# Fitting a nanobody to an antibiotic biosynthesis monooxygenase

A phenylalanine is the lone aromatic residue in this binding site. It sits on a strand, alongside an arginine and a helical surface of aliphatic and polar side chains. The target is an antibiotic biosynthesis monooxygenase from an unclassified Herbaspirillum, and the binder is a nanobody (VHH) of 112 residues. Every structure and every effect on binding described here is computed rather than measured.

Target sequence: MSSSSASSTSAVVFRVDKFVVPAASLDAFITRLRYVHAILVDLPGSVQRHILSQIGGDGEFNVVTFLEWADIDAMTAAVTHVQKRFAEDGFDPKKMVADLGIRADQGFYQKA

Starting nanobody: EVQLVESGGGLVQAGGSLRLSCVASGIISNRNFLAWYRQPPGNERDWVATIIGGYTLYADSVKGRFTVSRDNAKNTLYLQMNSLEPEDTATYYCWDYQRQIWGQGTLVTVSS

Here is the predicted structure of the unmutated complex.
Amino acid sequence: MSSSSASSTSAVVFRVDKFVVPAASLDAFITRLRYVHAILVDLPGSVQRHILSQIGGDGEFNVVTFLEWADIDAMTAAVTHVQKRFAEDGFDPKKMVADLGIRADQGFYQKA
Amino acid sequence: EVQLVESGGGLVQAGGSLRLSCVASGIISNRNFLAWYRQPPGNERDWVATIIGGYTLYADSVKGRFTVSRDNAKNTLYLQMNSLEPEDTATYYCWDYQRQIWGQGTLVTVSS
Repeated sequence: MSSSSASSTSAVVFRVDKFVVPAASLDAFITRLRYVHAILVDLPGSVQRHILSQIGGDGEFNVVTFLEWADIDAMTAAVTHVQKRFAEDGFDPKKMVADLGIRADQGFYQKA
Repeated sequence: EVQLVESGGGLVQAGGSLRLSCVASGIISNRNFLAWYRQPPGNERDWVATIIGGYTLYADSVKGRFTVSRDNAKNTLYLQMNSLEPEDTATYYCWDYQRQIWGQGTLVTVSS
């Protein structure tokens, strides 16, 4: 299958969220991220998942999550699935972010 | 704080059409992950359609009948609903994923 050059790279999409996480909140936040990533690992079209901690550089974001999805349908389905799971659990992600003092930059990307 | 207000619901005969609007009190653009959900009487809230960037996505039950669109100049999300069926009866909500906000809903009733 020779689609790995142009068409397969143009089909994948990424969700990259960047966070400024206070030191006191770091353990609680990383624990929550691991829980969410465990939900994602078995979803259709999940290609890669990374929780990244800053080890250097001048950037302000000390935590970054990187998700690669096979296509836009897979990513959208994952957002929908997680939203339903959070609603069922009574979990409010906006409240958690506010309570922990976290600032978030959420983004959706495709290969340039 | 941004608010979303849906309108355009009402009573319509099966086979008819309606256009729903969701007006945001703040700026929306192609960077916003915006969606329509619906809640049939006595049931859970179900995903209907999503618009993000240049992508539009639909639940199987509405493909070919519903069209989601956005007018950034008016900060408005639309749902054009054609060939309505009694099973489309629900309260329709718009949702902004990044802001984690819902509108108050607009009722659509499809009679046979």

Residues are numbered sequentially along each chain, with no antibody numbering scheme. All mutations are in the nanobody, and each mutant is compared with the parent, meaning the best design so far.

1. Binding is evaluated for Y55V, which hurts it badly in the prediction. The binder's Tyr55, in CDR2, rests against target Ile72 and forms a hydrogen bond with target Gln110. With valine there, the nanobody has no reliable predicted pose. Valine is hydrophobic too, but it is short and has no hydroxyl, so it probably cannot do the tyrosine's double job.

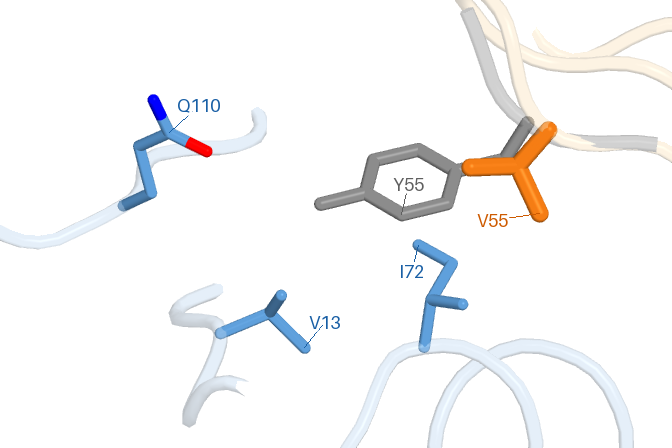
Y55V is shown with the old side chain in gray, the new one in orange, and target Val13, Ile72 and Gln110 in blue. The close-ups each come from a single predicted structure, whose polar contacts are dashed; the text counts only contacts that most of the models share.

2. Given R99K + I101V, the model expects greatly diminished binding. Arg99 and Ile101, in the binder's CDR3, only graze target Lys94, and both replacements are conservative. Even so, the mutant cannot be placed on the target with confidence. The contacts do not explain this, and neither mutation can be singled out.

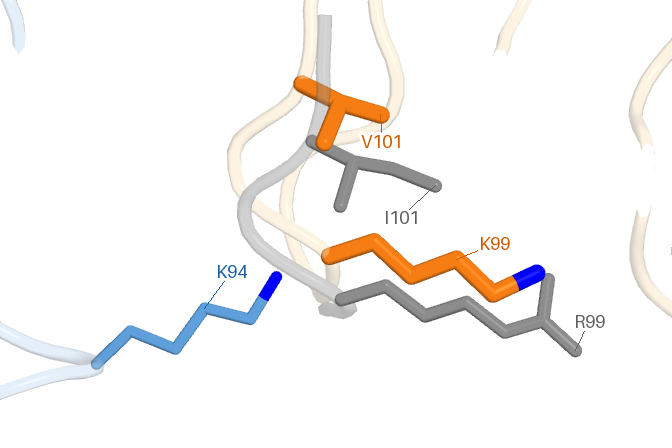
R99K + I101V is shown beside target Lys94.

3. Here's my read on L57F + Q98P: probably a large loss in predicted affinity. The binder's Leu57, in CDR2, lies against target Ile72, Asp73 and Thr76, while Gln98 in CDR3 just brushes target Gln106 and Phe108. No convincing complex emerges for the mutant. A rigid ring may crowd the target helix, or proline may restrict the CDR3 backbone, and the pair leaves both possibilities open.

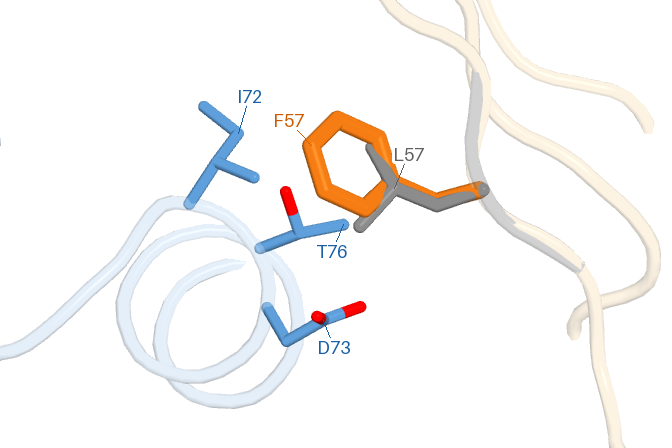
L57F is laid onto the parent's pose, with target Ile72, Asp73 and Thr76.

4. Here is the call for Y97K: predicted binding is sharply down. Tyr97 in the binder's CDR3 hydrogen-bonds to target Arg15 and presses against that arginine, Val79 and Phe108. The lysine mutant has no dependable pose. Replacing a broad ring with a flexible, positively charged chain plausibly gives up packing while inviting repulsion from the arginine.

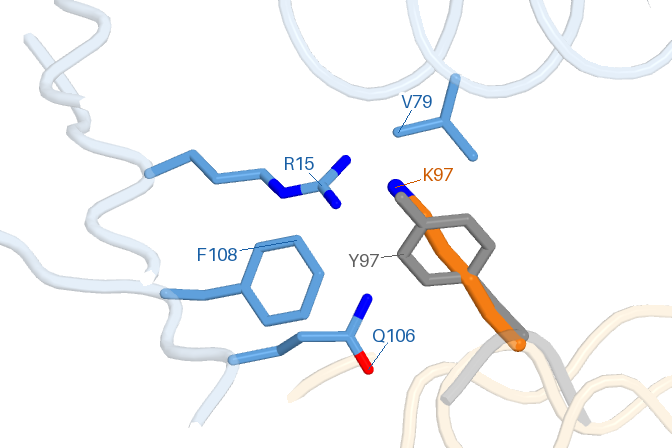
Y97K is laid onto the parent's pose, with target Arg15, Val79, Gln106 and Phe108.

5. Evaluating T50S + I101T shows that the pair severely hurts modelled binding. The binder's Thr50, in CDR2, sits against target Thr76, which serine hardly reaches. At binder position 101, threonine skims target Lys94 much as isoleucine does. The missing methyl group at position 50 is the visible difference at the interface, but a more polar residue in CDR3 could also contribute.

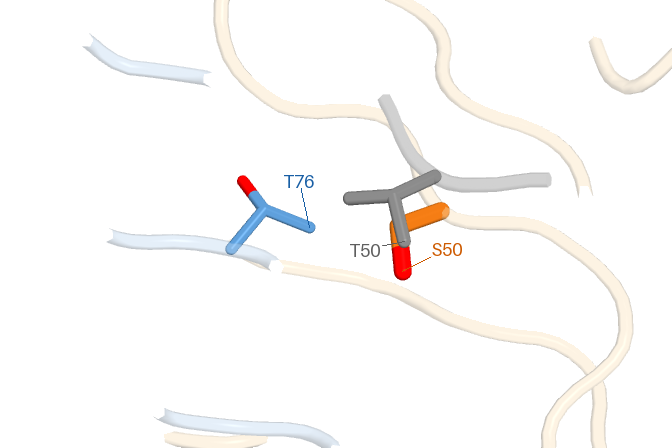
T50S is shown beside target Thr76.

6. Given L57I + R99Y, expected binding is much diminished. The binder's Ile57 keeps leucine's contact with target Ile72 but loses the packing against Asp73 and Thr76, and framework Trp47 picks up that threonine. The binder's Tyr99, like the arginine it replaces, only grazes target Lys94. Thinner coverage of the helix could matter, as could the loss of a charge from CDR3, and this mutant cannot separate them.

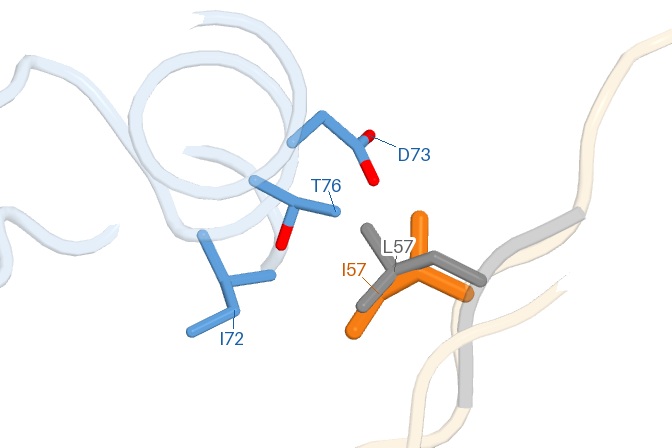
L57I is shown with target Ile72, Asp73 and Thr76.

7. My read on L57I + Y97R is a probable steep drop in predicted affinity. In the parent, Leu57 covers the target helix at Ile72, Asp73 and Thr76, and Tyr97 meets target Arg15, Val79 and Phe108. The mutant's placement is too uncertain to give new contacts. As with Y97K, a positive charge near target Arg15 is a reasonable suspect, although here it comes with a second mutation.

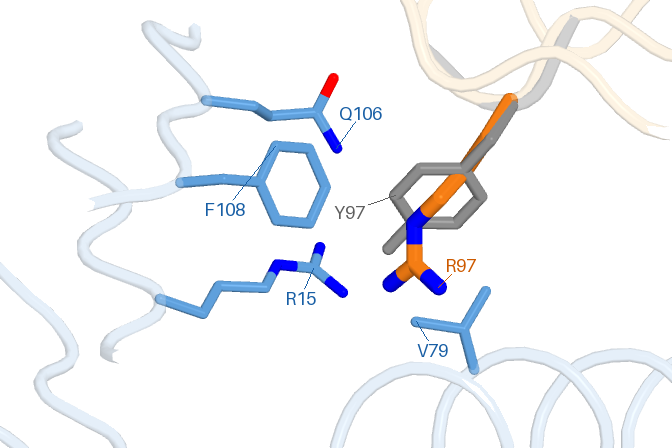
Y97R is laid onto the parent's pose, with target Arg15, Val79, Gln106 and Phe108.

8. The call for I52V is that computed binding is down. Ile52, in the binder's CDR2, leans on the ring of target Phe108. Valine is one carbon smaller and makes only glancing contact with that ring and with target Ile72. Hydrophobic packing depends on close approach, so the shorter reach probably accounts for the loss.

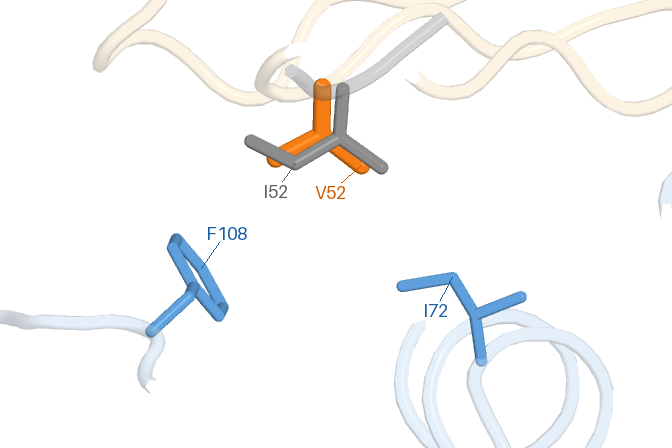
I52V is shown with target Ile72 and Phe108.

9. Binding is evaluated for Q100T, which is predicted to hurt it greatly. The binder's Gln100, in CDR3, lies along target Pro93 and Lys94, a reminder that polar side chains can supply packing too. With threonine, no trustworthy pose is found. Its short, branched side chain may fail to reach those residues, or may favor a different loop shape.

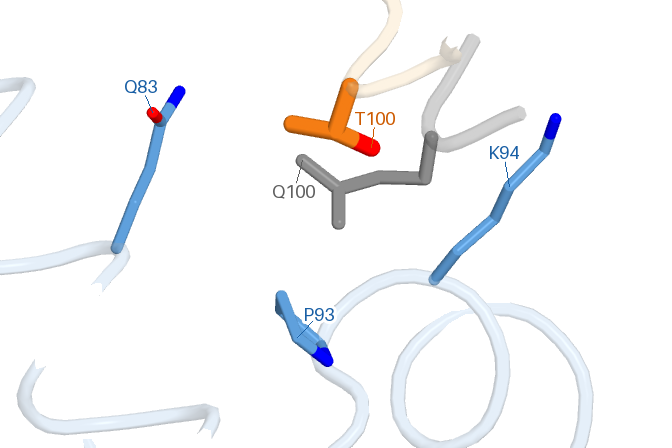
Q100T is shown with target Gln83, Pro93 and Lys94.

10. Given L57G + Q100E, the model expects far weaker binding. Glycine leaves only faint contact with target Ile72 and Asp73 and none with Thr76, while the binder's Glu100 keeps target Lys94 but loses Pro93. The nanobody shifts, so that its Tyr37 hydrogen-bonds to target Thr80 and its Trp47 meets target Asp73 and Thr76. Apparently neither these framework contacts nor an acid beside the lysine makes up for what is lost.

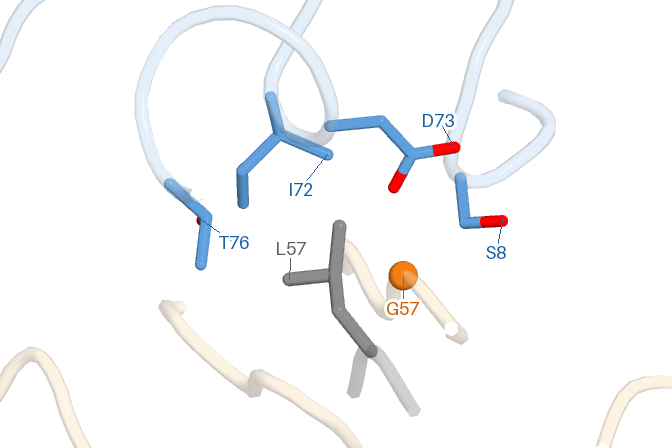
L57G is shown with target Ser8, Ile72, Asp73 and Thr76.

11. Here's my read on W95Y: probably a major loss in modelled affinity. The binder's Trp95, at the start of CDR3, covers target Val79 and Gln83. Tyrosine is also aromatic, yet the mutant finds no convincing place on the target. This suggests that the size or shape of tryptophan's fused rings matters here.

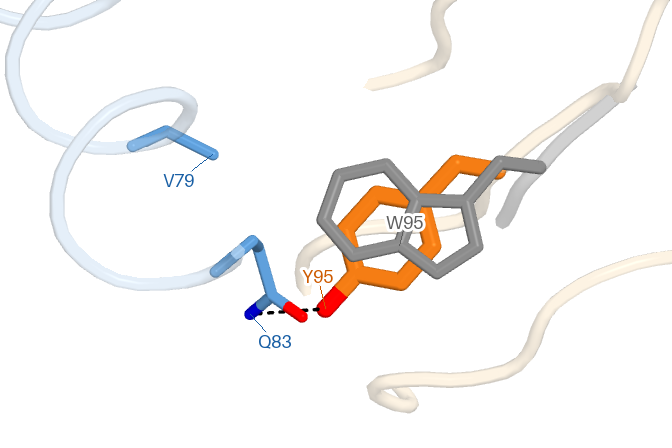
W95Y is shown with target Val79 and Gln83.

12. Here is the call for F33A: predicted binding is far down. Phe33, in the binder's CDR1, spans the target from Thr76 and Val79 on the helix to Phe108 on the strand. The alanine mutant has no reliable pose. Cutting the side chain back to a methyl group probably leaves a gap where these two surfaces meet.

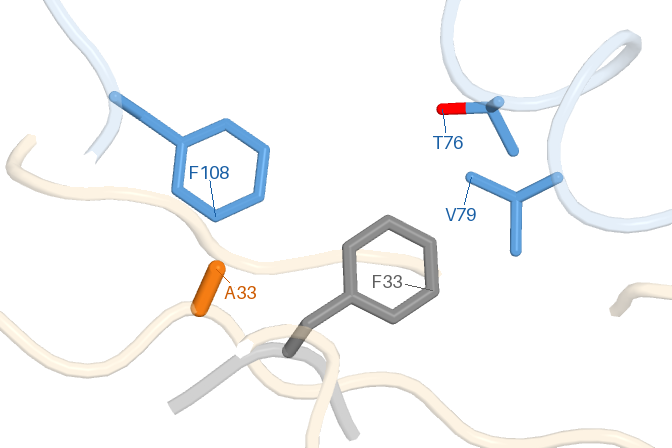
F33A is shown with target Thr76, Val79 and Phe108.

13. When I52F is evaluated, it badly hurts computed binding. The parent's Ile52 fits against target Phe108, and a second ring might seem a natural partner, but the model cannot settle on a complex. Together with the valine result, this suggests a snug space at binder position 52, where valine falls short and phenylalanine is too bulky or differently shaped.

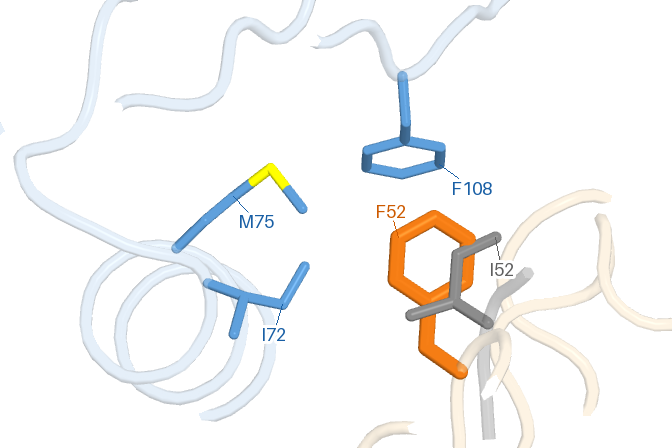
I52F is shown with target Ile72, Met75 and Phe108.

14. Given F33M + Q100H, the model expects diminished binding. The binder's Met33 retains the contacts with target Val79 and Phe108 but gives up Thr76. Its His100 lies against target Pro93 and Lys94, as glutamine does. A flexible methionine may be only a partial substitute for a flat ring, though the histidine could share responsibility.

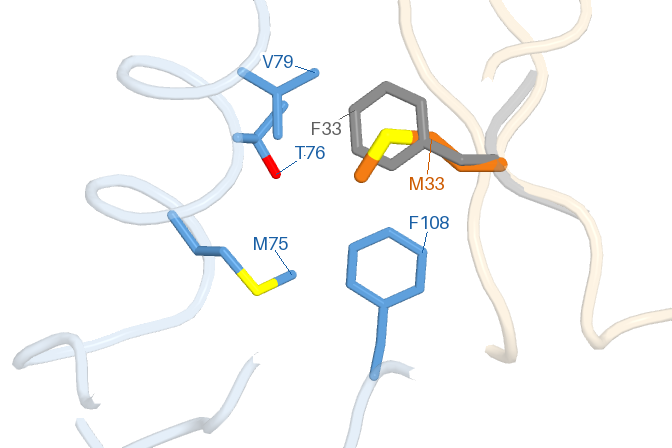
F33M is shown with target Met75, Thr76, Val79 and Phe108.

15. My read on F33W is probably a loss in predicted affinity. The binder's Trp33 keeps phenylalanine's contacts with target Thr76, Val79 and Phe108 and adds Met75, while framework Trp47 also gains target Thr76. Those gains do not explain the decline. The larger ring may fit awkwardly despite touching more of the target.

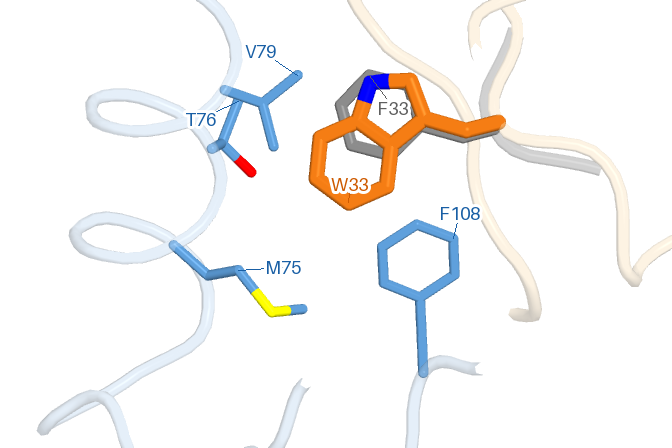
F33W is shown with target Met75, Thr76, Val79 and Phe108.

16. The call for F33V + Y55E is that modelled binding is steeply down. The binder loses one ring that meets target Thr76, Val79 and Phe108, and another that meets target Ile72 and hydrogen-bonds to Gln110. No dependable pose remains. The result agrees with the earlier losses from F33A and Y55V, but the share due to each mutation is unknown.

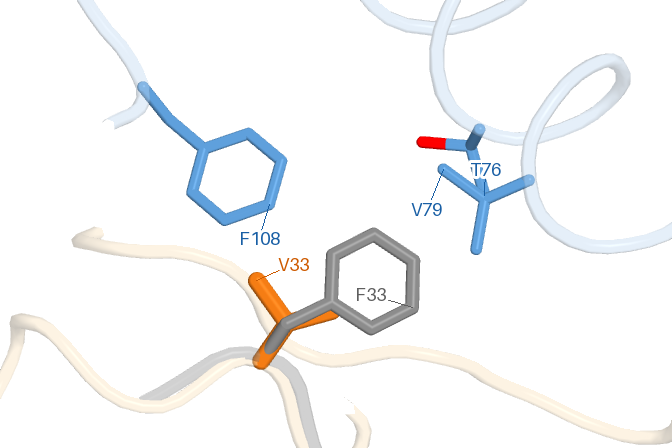
F33V is laid onto the parent's pose, with target Thr76, Val79 and Phe108.

17. Binding is evaluated for L57I + Y97F, which helps it in the prediction, and this mutant becomes the parent. The binder's Phe97 gives up the hydrogen bond to target Arg15 but still lies against Arg15, Val79 and Phe108. Its Ile57 holds target Ile72 and Thr76 while releasing Asp73, and framework Trp47 gains target Thr76. The ring at position 97 therefore seems to matter more than the hydroxyl, which fits the losses with lysine and arginine. Neither mutation is tested alone, and L57I also appears in two much poorer mutants, so the credit belongs to the pair.

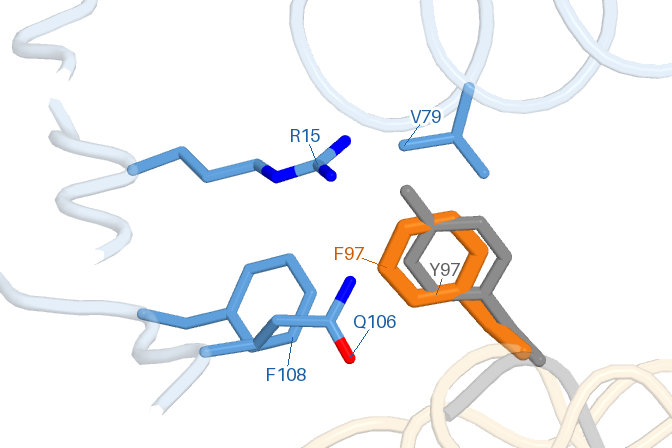
Y97F is shown with target Arg15, Val79, Gln106 and Phe108.

18. Given F33Y on top of L57I + Y97F, the model expects improved binding, and the mutation is kept. The binder's Tyr33 stays against target Val79 and Phe108 but loses phenylalanine's packing with Thr76, and its hydroxyl shows no hydrogen bond to the target. These contacts do not account for the gain. Across the variants at this position, a six-membered aromatic ring appears to be the best fit.

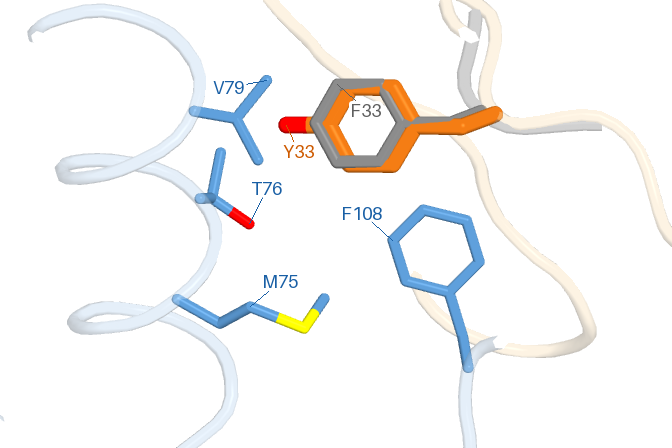
F33Y is shown with target Met75, Thr76, Val79 and Phe108.

The best design overall is F33Y + L57I + Y97F, which is predicted to bind better than the starting nanobody and has a confidently modelled interface.

Final nanobody: EVQLVESGGGLVQAGGSLRLSCVASGIISNRNYLAWYRQPPGNERDWVATIIGGYTIYADSVKGRFTVSRDNAKNTLYLQMNSLEPEDTATYYCWDFQRQIWGQGTLVTVSS

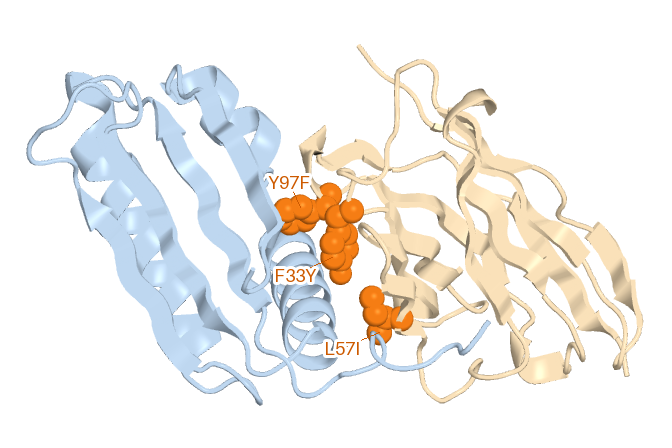
The final complex is shown with the target in pale blue, the binder in pale orange, and the side chains of F33Y + L57I + Y97F as orange spheres.

So what does this target want from a binder? The predictions favor closely sized hydrophobic side chains over target Val79 and Phe108. On the binder, that means tyrosine at 33, with phenylalanine as the next choice, isoleucine at 52, tryptophan at 95, and an uncharged aromatic ring at 97. The best version pairs Phe97 with Ile57, whose aliphatic side chain covers target Ile72 and Thr76.

Around that center, the predictions favor keeping the binder's Tyr55 against target Ile72 and Gln110, and its Gln100 against target Pro93 and Lys94. Keeping Thr50 in CDR2 also looks prudent, though the evidence comes from a double mutant. The framework takes part in the final model as well: Glu1 forms a salt bridge with target Lys94, Tyr37 hydrogen-bonds to target Thr80, Trp47 covers target Thr76 and Thr80, and Trp102 meets target Gln83. No mutant tests how much those framework residues contribute.

The predictions disfavor a positive charge at binder position 97, small side chains in place of the rings at 33 and 55, a smaller ring at 95, and oversized replacements such as tryptophan at 33 or phenylalanine at 52. Even lightly engaged CDR3 positions deserve caution. On this surface, a side chain that fits appears to be worth more than one that simply adds contacts.